Q: The target is the Rep endonuclease domain of Para-Rep C2, from milk vetch dwarf C2 alphasatellite. The site spans a helix, the loop after it and a nearby strand. The binder is an antibody Fv, with heavy (HC) and light (LC) chains each numbered sequentially.

Target: MASKRWCFTLNYKTALERETFISLFSRDELNYFVCGDEIAPTTGQKHLQGYVSMKKLIRLGGLKKKFGSIAHWEIAKGDDFQNRDYCTKETLIAEIGAP

Starting binder: VH: EVQLVESGGGLVQPGGSLRLSCAASGFIILVYQMNWVRQAPGKGLEWVGEIQNKTKGSTTHYAESVKGRFTISRDDSKNSLYLQMNSLKTEDTAVYYCARGAARSSEPILPYDRKDPWGQGTTVTVSS VL: DIVMTQTPLSLSVTPGQPASISCKSSQSLVDKHGESLLNWVLQKPGQSPQRLIYEASKRYSGVPDRFSGSGSGTDFTLKISRVEAEDVGVYYCMQDYNLETFGQGTKLEIK

Backbone model:
């Protein structure tokens, strides 16, 4: 299934992993991107919670080719504002554009 | 604390070689474009060259005045940037700075993007 | 080659008064996203350079709001609404549209 709008989560151990992943996003290929830095309350697992609105339709295979296979992707529900609110509920760490 | 520290400057004869180093701390240079900028005594700032972050292929570009003589490299595992200077001329005499590339709104805002680290500079003197 | 031309090259200002520095590029600096890739950099006496403005009008963190950048395309201005003693130094415009090019610098002094 293809969509322009996706949510993602990425478990990471180091700041290098986190920042390397974030650096793959570019305004050239997307309309909006927002990402929060979170800590799972039950496990202490550090993760990114993100949302992207791509300029073109993309399938899961295309996302894995572009961003690697380390993130979990789901087709987004809600609008840009709702997803921004969800992704920034703890700490806003990266953003391209505006909802 | 975000910091860049240059080293390796000194006195060298025309035609000689010198290798400058730039060590980063408090941020990870892997995700940034990095630059060398120089300033001859009593003169303005002159861009020397750049190296793109690793995810963009670490491509390099140089000012025409140094192309073919200078080589920029990075060692992301050591969080360090280098400038190899060959065939040095008296006009290369300057303080050399390393710095991150200018901010752009088309790229993600990382935790350290709003800070602007420059090193203190290292002095290269090319004189016989 | 993109040539950056600054005027004036020297500026002497009474404390508390405004200052304005002009920068003109030999070609448009507007990128594909509509942003003018023009920067302002300050070098205070005896110090390393510091960035003030990116994309013509956007301030770096910690830059006082008395500094404002404006303009687009080829014509740009840096304004200081009320000059303070700590503002002395040399101001450079710099384009990063195609490689990087600095202007000649504008020396700001207090009189």
């Amino acid at each position: 299934m293809a969509s322009k709008r996706w949510c993602f989560t990425l478990n990471y151990k180091t700041a290098l992993e986190r920042e390397t992943f974030i650096s793959l996003f570019s305004r050239d290929e997307l309309n909006y991107f927002v990402c929060g830095d979170e800590i799972a309350p039950t496990t202490g697992q550090k993760h990114l919670q993100g949302y992207v609105s791509m300029k073109k339709l993309i399938r899961l295979g295309g996302l894995k080719k572009k961003f690697g296979s380390i993130a979990h992707w789901e087709i987004a529900k809600g609008d840009d504002f709702q997803n921004r609110d969800y992704c920034t509920k703890e700490t806003l760490i990266a953003e391209i554009g505006a909802p | 604390e975000v910091q860049l520290v240059e080293s390796g400057g000194g006195l060298v004869q025309p035609g000689g070689s010198l290798r400058l180093s730039c060590a980063a701390s408090g941020f990870i240079i892997l995700v940034y474009q990095m630059n060398w900028v120089r300033q001859a005594p009593g003169k303005g700032l002159e861009w020397v060259g750049e190296i793109q972050n690793k995810t963009k292929g670490s491509t390099t570009h140089y000012a025409e005045s140094v192309k073919g003589r200078f080589t920029i490299s990075r060692d992301d595992s050591k969080n360090s940037l280098y400038l190899q200077m060959n065939s040095l001329k008296t006009e290369d005499t300057a303080v050399y700075y390393c710095a991150r590339g200018a901010a752009r709104s088309s790229e993600p805002i990382l935790p350290y993007d709003r800070k602007d680290p420059w090193g203190q500079g290292t002095t290269v003197t090319v004189s016989s | 080659d993109i040539v950056m031309t600054q005027t004036p090259l020297s500026l002497s200002v009474t404390p508390g008064q405004p200052a304005s520095i002009s920068c003109k590029s030999s070609q448009s600096l507007v990128d594909k996203h509509g942003e003018s890739l023009l920067n302002w950099v300050l070098q205070k006496p005896g110090q390393s350079p510091q960035r003030l403005i990116y994309e013509a009008s956007k301030r770096y963190s910690g830059v006082p709001d008395r500094f404002s950048g404006s303009g687009s395309g080829t014509d740009f201005t840096l304004k200081i609404s009320r000059v303070e003693a700590e503002d002395v130094g040399v101001y450079y415009c710099m384009q990063d549209y195609n490689l990087e090019t600095f202007g000649q610098g504008t020396k700001l002094e207090i009189k």

How are replacements judged?

A: Each round is compared with the best design so far. Structures and binding effects alike are computed, not measured.

Q: HC Leu110 rests against target Ile22, while LC His33 touches target Arg27 and hydrogen-bonds to Asp28. Does HC L110F/LC H33F strengthen binding?

A: No, predicted binding stays about the same, so neither is kept. HC Phe110 adds contact with target Glu19, while LC Phe33 stays against the loop without the hydrogen bond. Their separate effects are unclear.

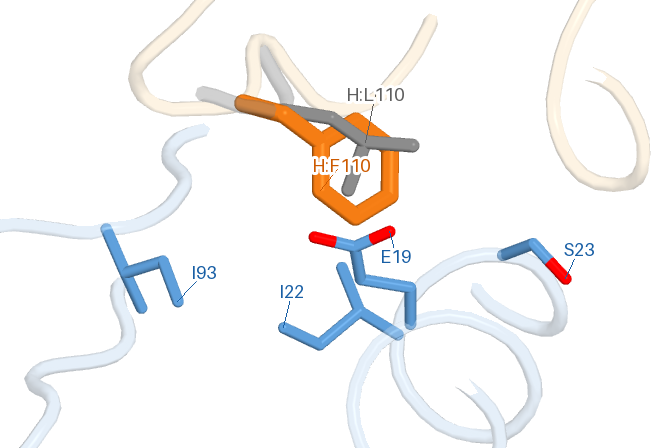
HC L110F is shown with the old side chain gray, the new one orange, and target Glu19, Ile22, Ser23 and Ile93 blue. These views use one predicted model apiece and draw its polar contacts as dashes; the description keeps to bonds found in a majority of the models.

Q: HC Pro111 touches target Ile93, and HC Leu110 still meets target Ile22. How's binding affected by HC L110F/P111V?

A: Positively, in the prediction, and both are carried forward. Phe110 contacts target Glu19, Ile22 and Ala94. Val111 lies against target Leu92 and Ile93 and bonds to the latter's backbone. Valine has the backbone NH that proline lacks, which may help it pair with the strand, though neither replacement is tested alone.

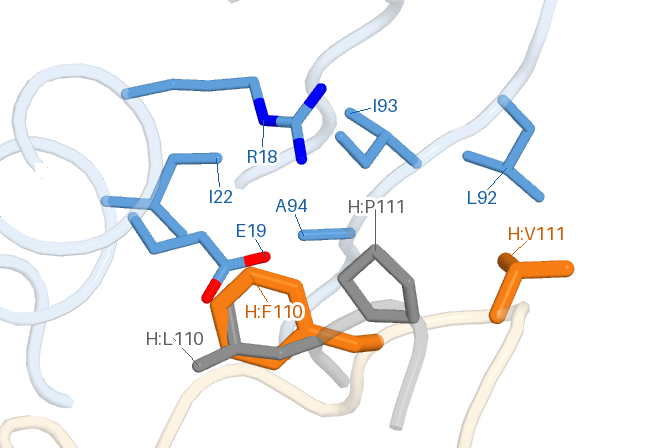
HC L110F/P111V is shown with target Glu19, Ile22, Leu92, Ile93 and Ala94.

Q: LC Glu35 forms a salt bridge with target Arg27. Does LC E35Q make the binder stickier?

A: No, it is predicted to be about equally sticky, and glutamate stays. Gln35 finds no lasting contact, suggesting that the bridge contributes little overall.

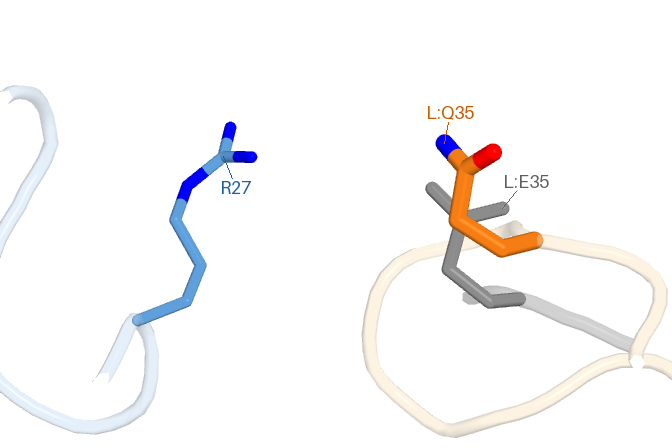
LC E35Q is shown with target Arg27.

Q: HC Ser106 touches target Arg27, and their backbones share a hydrogen bond. How does HC S106A look for binding?

A: Unremarkable, with modelled binding essentially unchanged, so serine remains. Alanine preserves both interactions, so the hydroxyl seems dispensable.

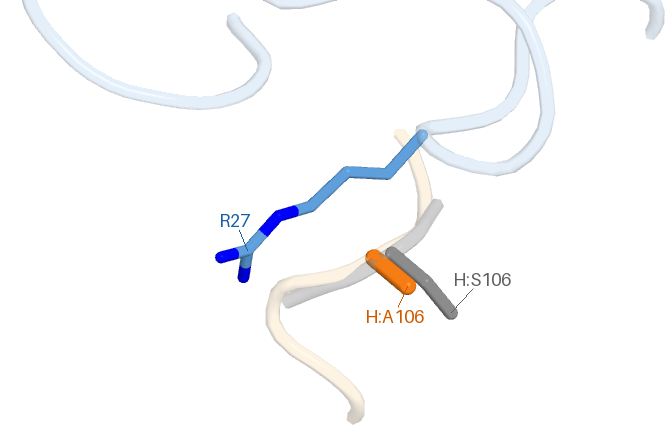
HC S106A is shown with target Arg27.

Q: HC Ile109 pairs its backbone with that of target Glu95. Tell me if HC I109F compromises binding.

A: No, predicted binding is intact but no better, and isoleucine stays. Phe109 makes the same bond without added packing, so this position probably works through its main chain.

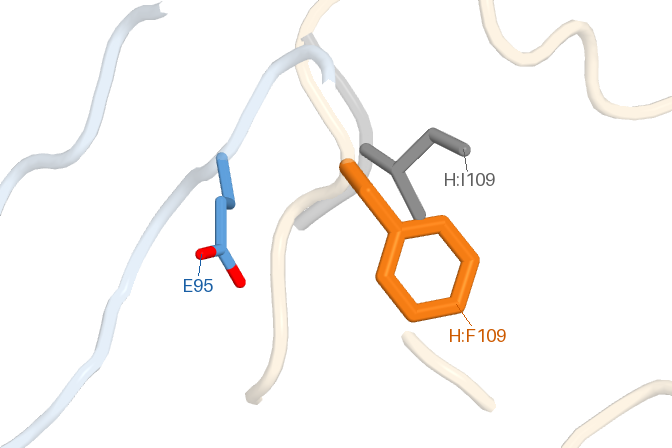
HC I109F is shown with target Glu95.

Q: HC Thr55, in CDR-H2, sits against Leu24 of the target helix. Does HC T55Q strengthen binding?

A: No, computed binding gets weaker, and the replacement is dropped. Gln55 trades that contact for a hydrogen bond to target Ser23, while HC Ser106 and Val111 lose some packing. A longer polar side chain may fit this spot less well.

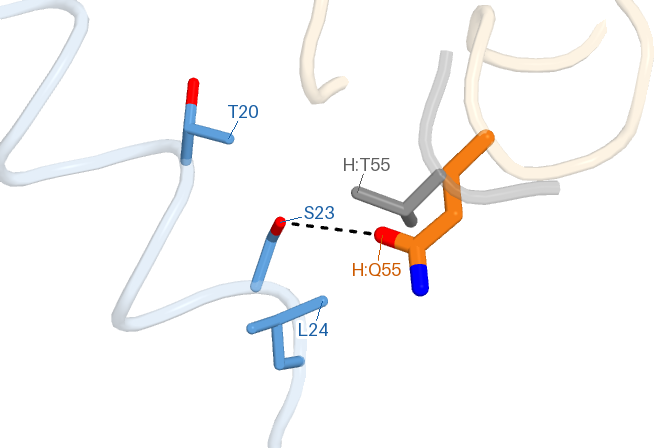
HC T55Q is shown with target Thr20, Ser23 and Leu24.

Q: LC His33 touches target Arg27 and hydrogen-bonds to Asp28, whereas LC Ser36 has no consistent target partner. Does LC H33F/S36N make the binder stickier?

A: Yes, slightly stickier in the prediction, making this the best design so far. Phe33 lies against both target Arg27 and Asp28, and Asn36 makes no lasting contact. Ring packing may compensate for the lost bond, but H33F also appeared in a neutral pair, so the source of this small gain is uncertain.

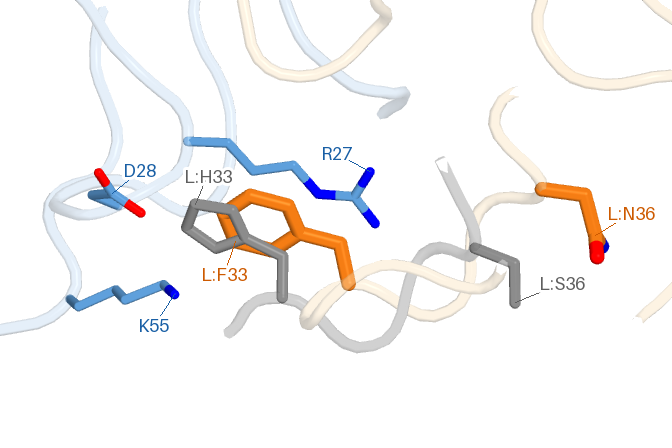
LC H33F/S36N is shown with target Arg27, Asp28 and Lys55.

Q: HC Thr55 now grazes target Ser23 and Leu24, and HC Phe110 meets target Glu19, Ile22 and Ala94. How does HC T55W/F110Y look?

A: Poor; predicted binding deteriorates, and both are discarded. Trp55 covers target Thr20, Ser23 and Leu24 and hydrogen-bonds to Ser23, while Tyr110 keeps phenylalanine's partners. These contacts don't explain the loss. Excess bulk at HC 55 would fit the glutamine result, but burying tyrosine's hydroxyl could also be costly.

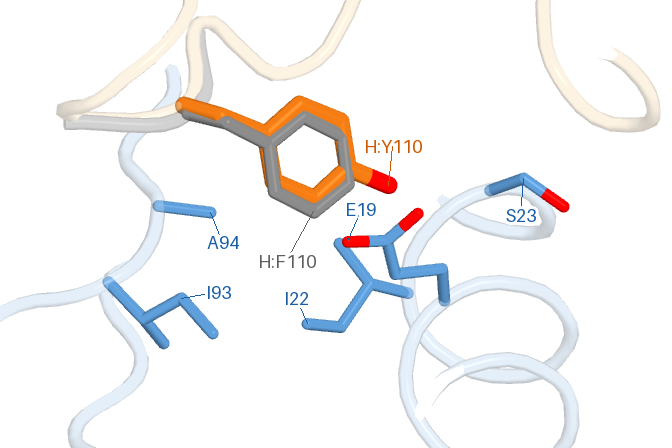
HC F110Y is shown with target Glu19, Ile22 and Ala94.

Q: HC Ser106 touches target Arg27 and bonds to its backbone, while LC Phe33 covers target Arg27 and Asp28. Tell me if HC S106G/LC F33Y compromises binding.

A: No, it is expected to hold about level, and neither is adopted. HC Gly106 keeps the backbone bond but loses the packing, and LC Tyr33 adds hydrogen bonds to target Asp28. Meanwhile HC Ile109 and Val111 lose their bonds to the target strand, so gains and losses may cancel.

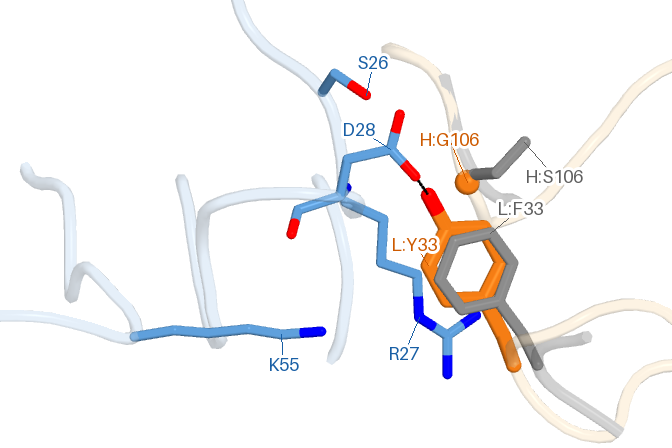
HC S106G/LC F33Y is shown with target Ser26, Arg27, Asp28 and Lys55.

Q: LC Lys32 makes a salt bridge with target Asp28. Does LC K32R strengthen binding?

A: No, modelled binding stays about the same, so lysine remains. Arginine forms the same bridge, suggesting that either positive side chain serves.

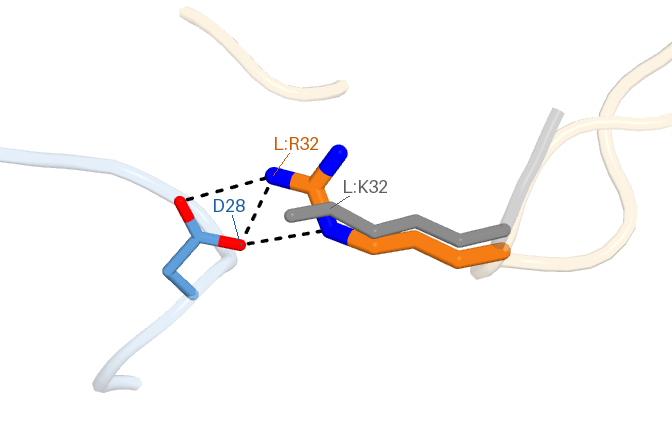
LC K32R is shown with target Asp28.

Q: HC Val111 touches target Leu92 and Ile93 and bonds to the Ile93 backbone. HC Tyr112 also leans on that isoleucine. How's binding affected by HC V111P/Y112G?

A: Negatively, by prediction, so neither is kept. Pro111 retains only packing with target Ile93, Gly112 loses contact, and HC Ile109 no longer bonds to target Glu95. Proline's missing NH and glycine's flexibility could both loosen the strand pairing.

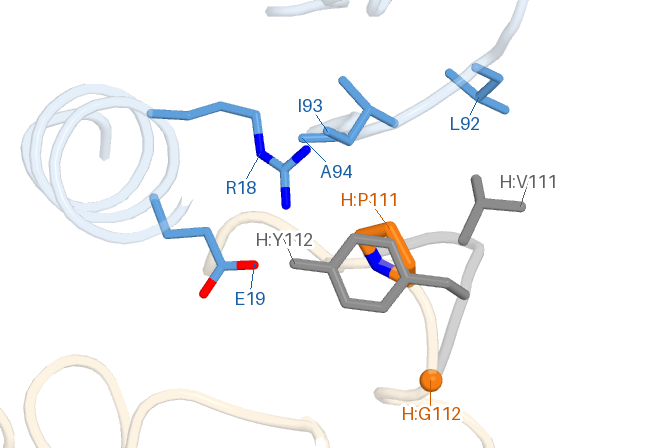
HC V111P/Y112G is shown with target Leu92, Ile93 and Ala94.

Q: HC Pro108 nestles against target Ile22 and Ile96, and HC Ser106 holds the backbone of target Arg27. Does HC S106E/P108L make the binder stickier?

A: No, it is predicted to be less sticky, and both are dropped. Glu106 loses the backbone bond and sits near target Asp28, where like charges probably repel. Leu108 additionally reaches target Phe25, Phe33 and Ala94, but HC Ile109 loses its strand bond and HC Phe110 its helix contacts. Either replacement might displace CDR-H3.

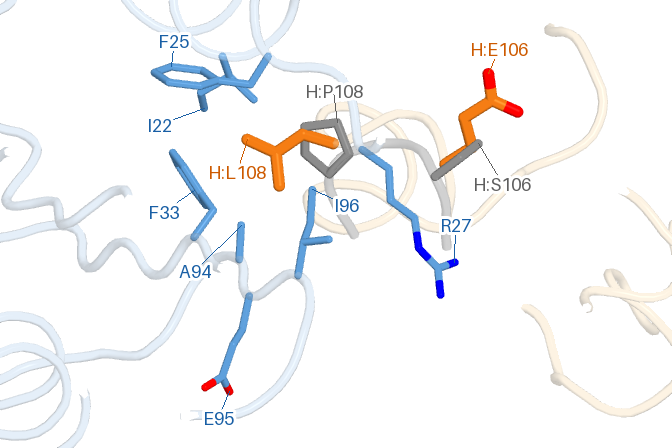
HC S106E/P108L is shown with target Ile22, Phe25, Arg27, Phe33 and Ile96.

Q: HC Ser105 hydrogen-bonds to target Arg27, and HC Tyr112 touches target Ile93. How does HC S105I/Y112W look?

A: Poor, with computed binding declining, so both are set aside. Ile105 instead bonds to the backbone of target Gly97, and Trp112 spreads over target Arg18, Glu19 and Ile93. Target Arg27 also loses its bridge to LC Glu35. A disturbed hold on the target loop may outweigh the new contacts, though the blame can't be divided.

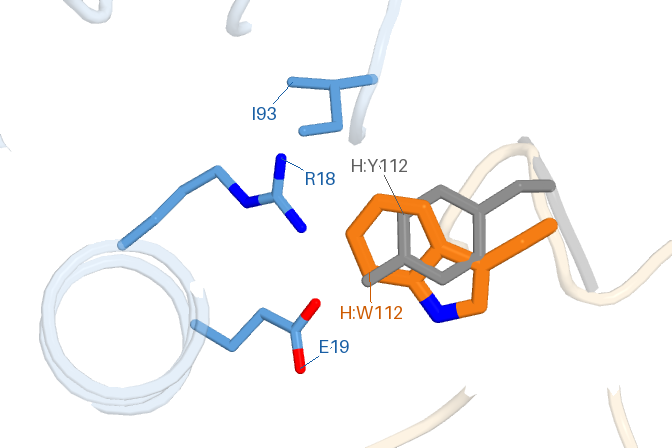
HC Y112W is shown with target Arg18, Glu19 and Ile93.

Q: HC Ile109 bonds to the backbone of target Glu95, and LC Phe33 lies on target Arg27 and Asp28. Tell me if HC I109W/LC F33H compromises binding.

A: Yes, predicted binding is slightly compromised, and neither is retained. HC Trp109 keeps the backbone bond, while LC His33 exchanges packing on target Asp28 for a hydrogen bond. A mild preference for phenylalanine is plausible, but so is a cost from tryptophan's bulk.

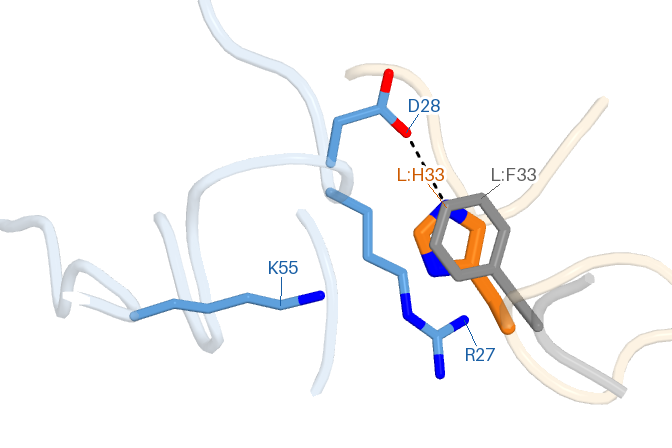
LC F33H is shown with target Arg27, Asp28 and Lys55.

Q: HC Lys54, in CDR-H2, makes no sustained contact with the target. Does HC K54Y strengthen binding?

A: Yes, it strengthens predicted binding and is kept. Tyr54 rests on target Thr20 and hydrogen-bonds to that residue's backbone and to target Ser23, which HC Val31 also touches. A ring tipped with a hydroxyl seems well suited to these small polar residues on the helix.

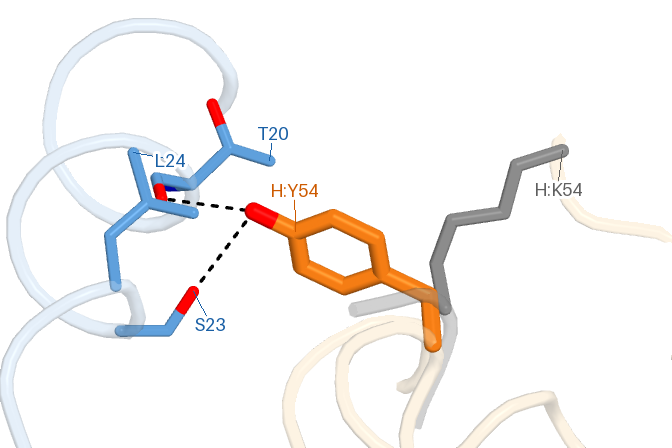
HC K54Y is shown with target Thr20, Ser23 and Leu24.

Q: Which design comes out best overall?

A: The one carrying HC K54Y/L110F/P111V and LC H33F/S36N. It is predicted to bind far better than the start, with moderate confidence in its modelled interface.

Final binder: VH: EVQLVESGGGLVQPGGSLRLSCAASGFIILVYQMNWVRQAPGKGLEWVGEIQNYTKGSTTHYAESVKGRFTISRDDSKNSLYLQMNSLKTEDTAVYYCARGAARSSEPIFVYDRKDPWGQGTTVTVSS VL: DIVMTQTPLSLSVTPGQPASISCKSSQSLVDKFGENLLNWVLQKPGQSPQRLIYEASKRYSGVPDRFSGSGSGTDFTLKISRVEAEDVGVYYCMQDYNLETFGQGTKLEIK

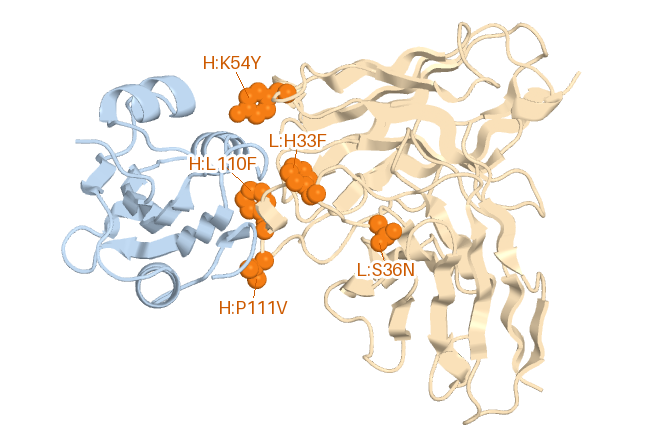
The final complex is shown with the target pale blue, the binder pale orange, and side chains that differ from the start as orange spheres.

Q: What does this target want from a binder?

A: The predictions favor a CDR-H3 that packs between the target's helix and strand while pairing with the strand's backbone. HC Pro108 and Phe110 supply nonpolar rings around target Ile22. HC 109 and 111 bond to target Glu95 and Ile93, with isoleucine or phenylalanine serving at 109 and valine apparently preferred to proline at 111.

Along the helix, they favor tyrosine at HC 54, the only gain traced to a single replacement, beside a compact threonine at HC 55. At the loop, small residues at HC 105 and 106 hydrogen-bond to target Arg27, a positive residue at LC 32 meets target Asp28, and an aromatic ring at LC 33 covers both.

They disfavor glutamine at HC 55. Paired replacements also argue, less certainly, against tryptophan there, an acid at HC 106, and changes to HC 108 through 112 that break the strand pairing. Extra contacts alone do not ensure better predicted binding.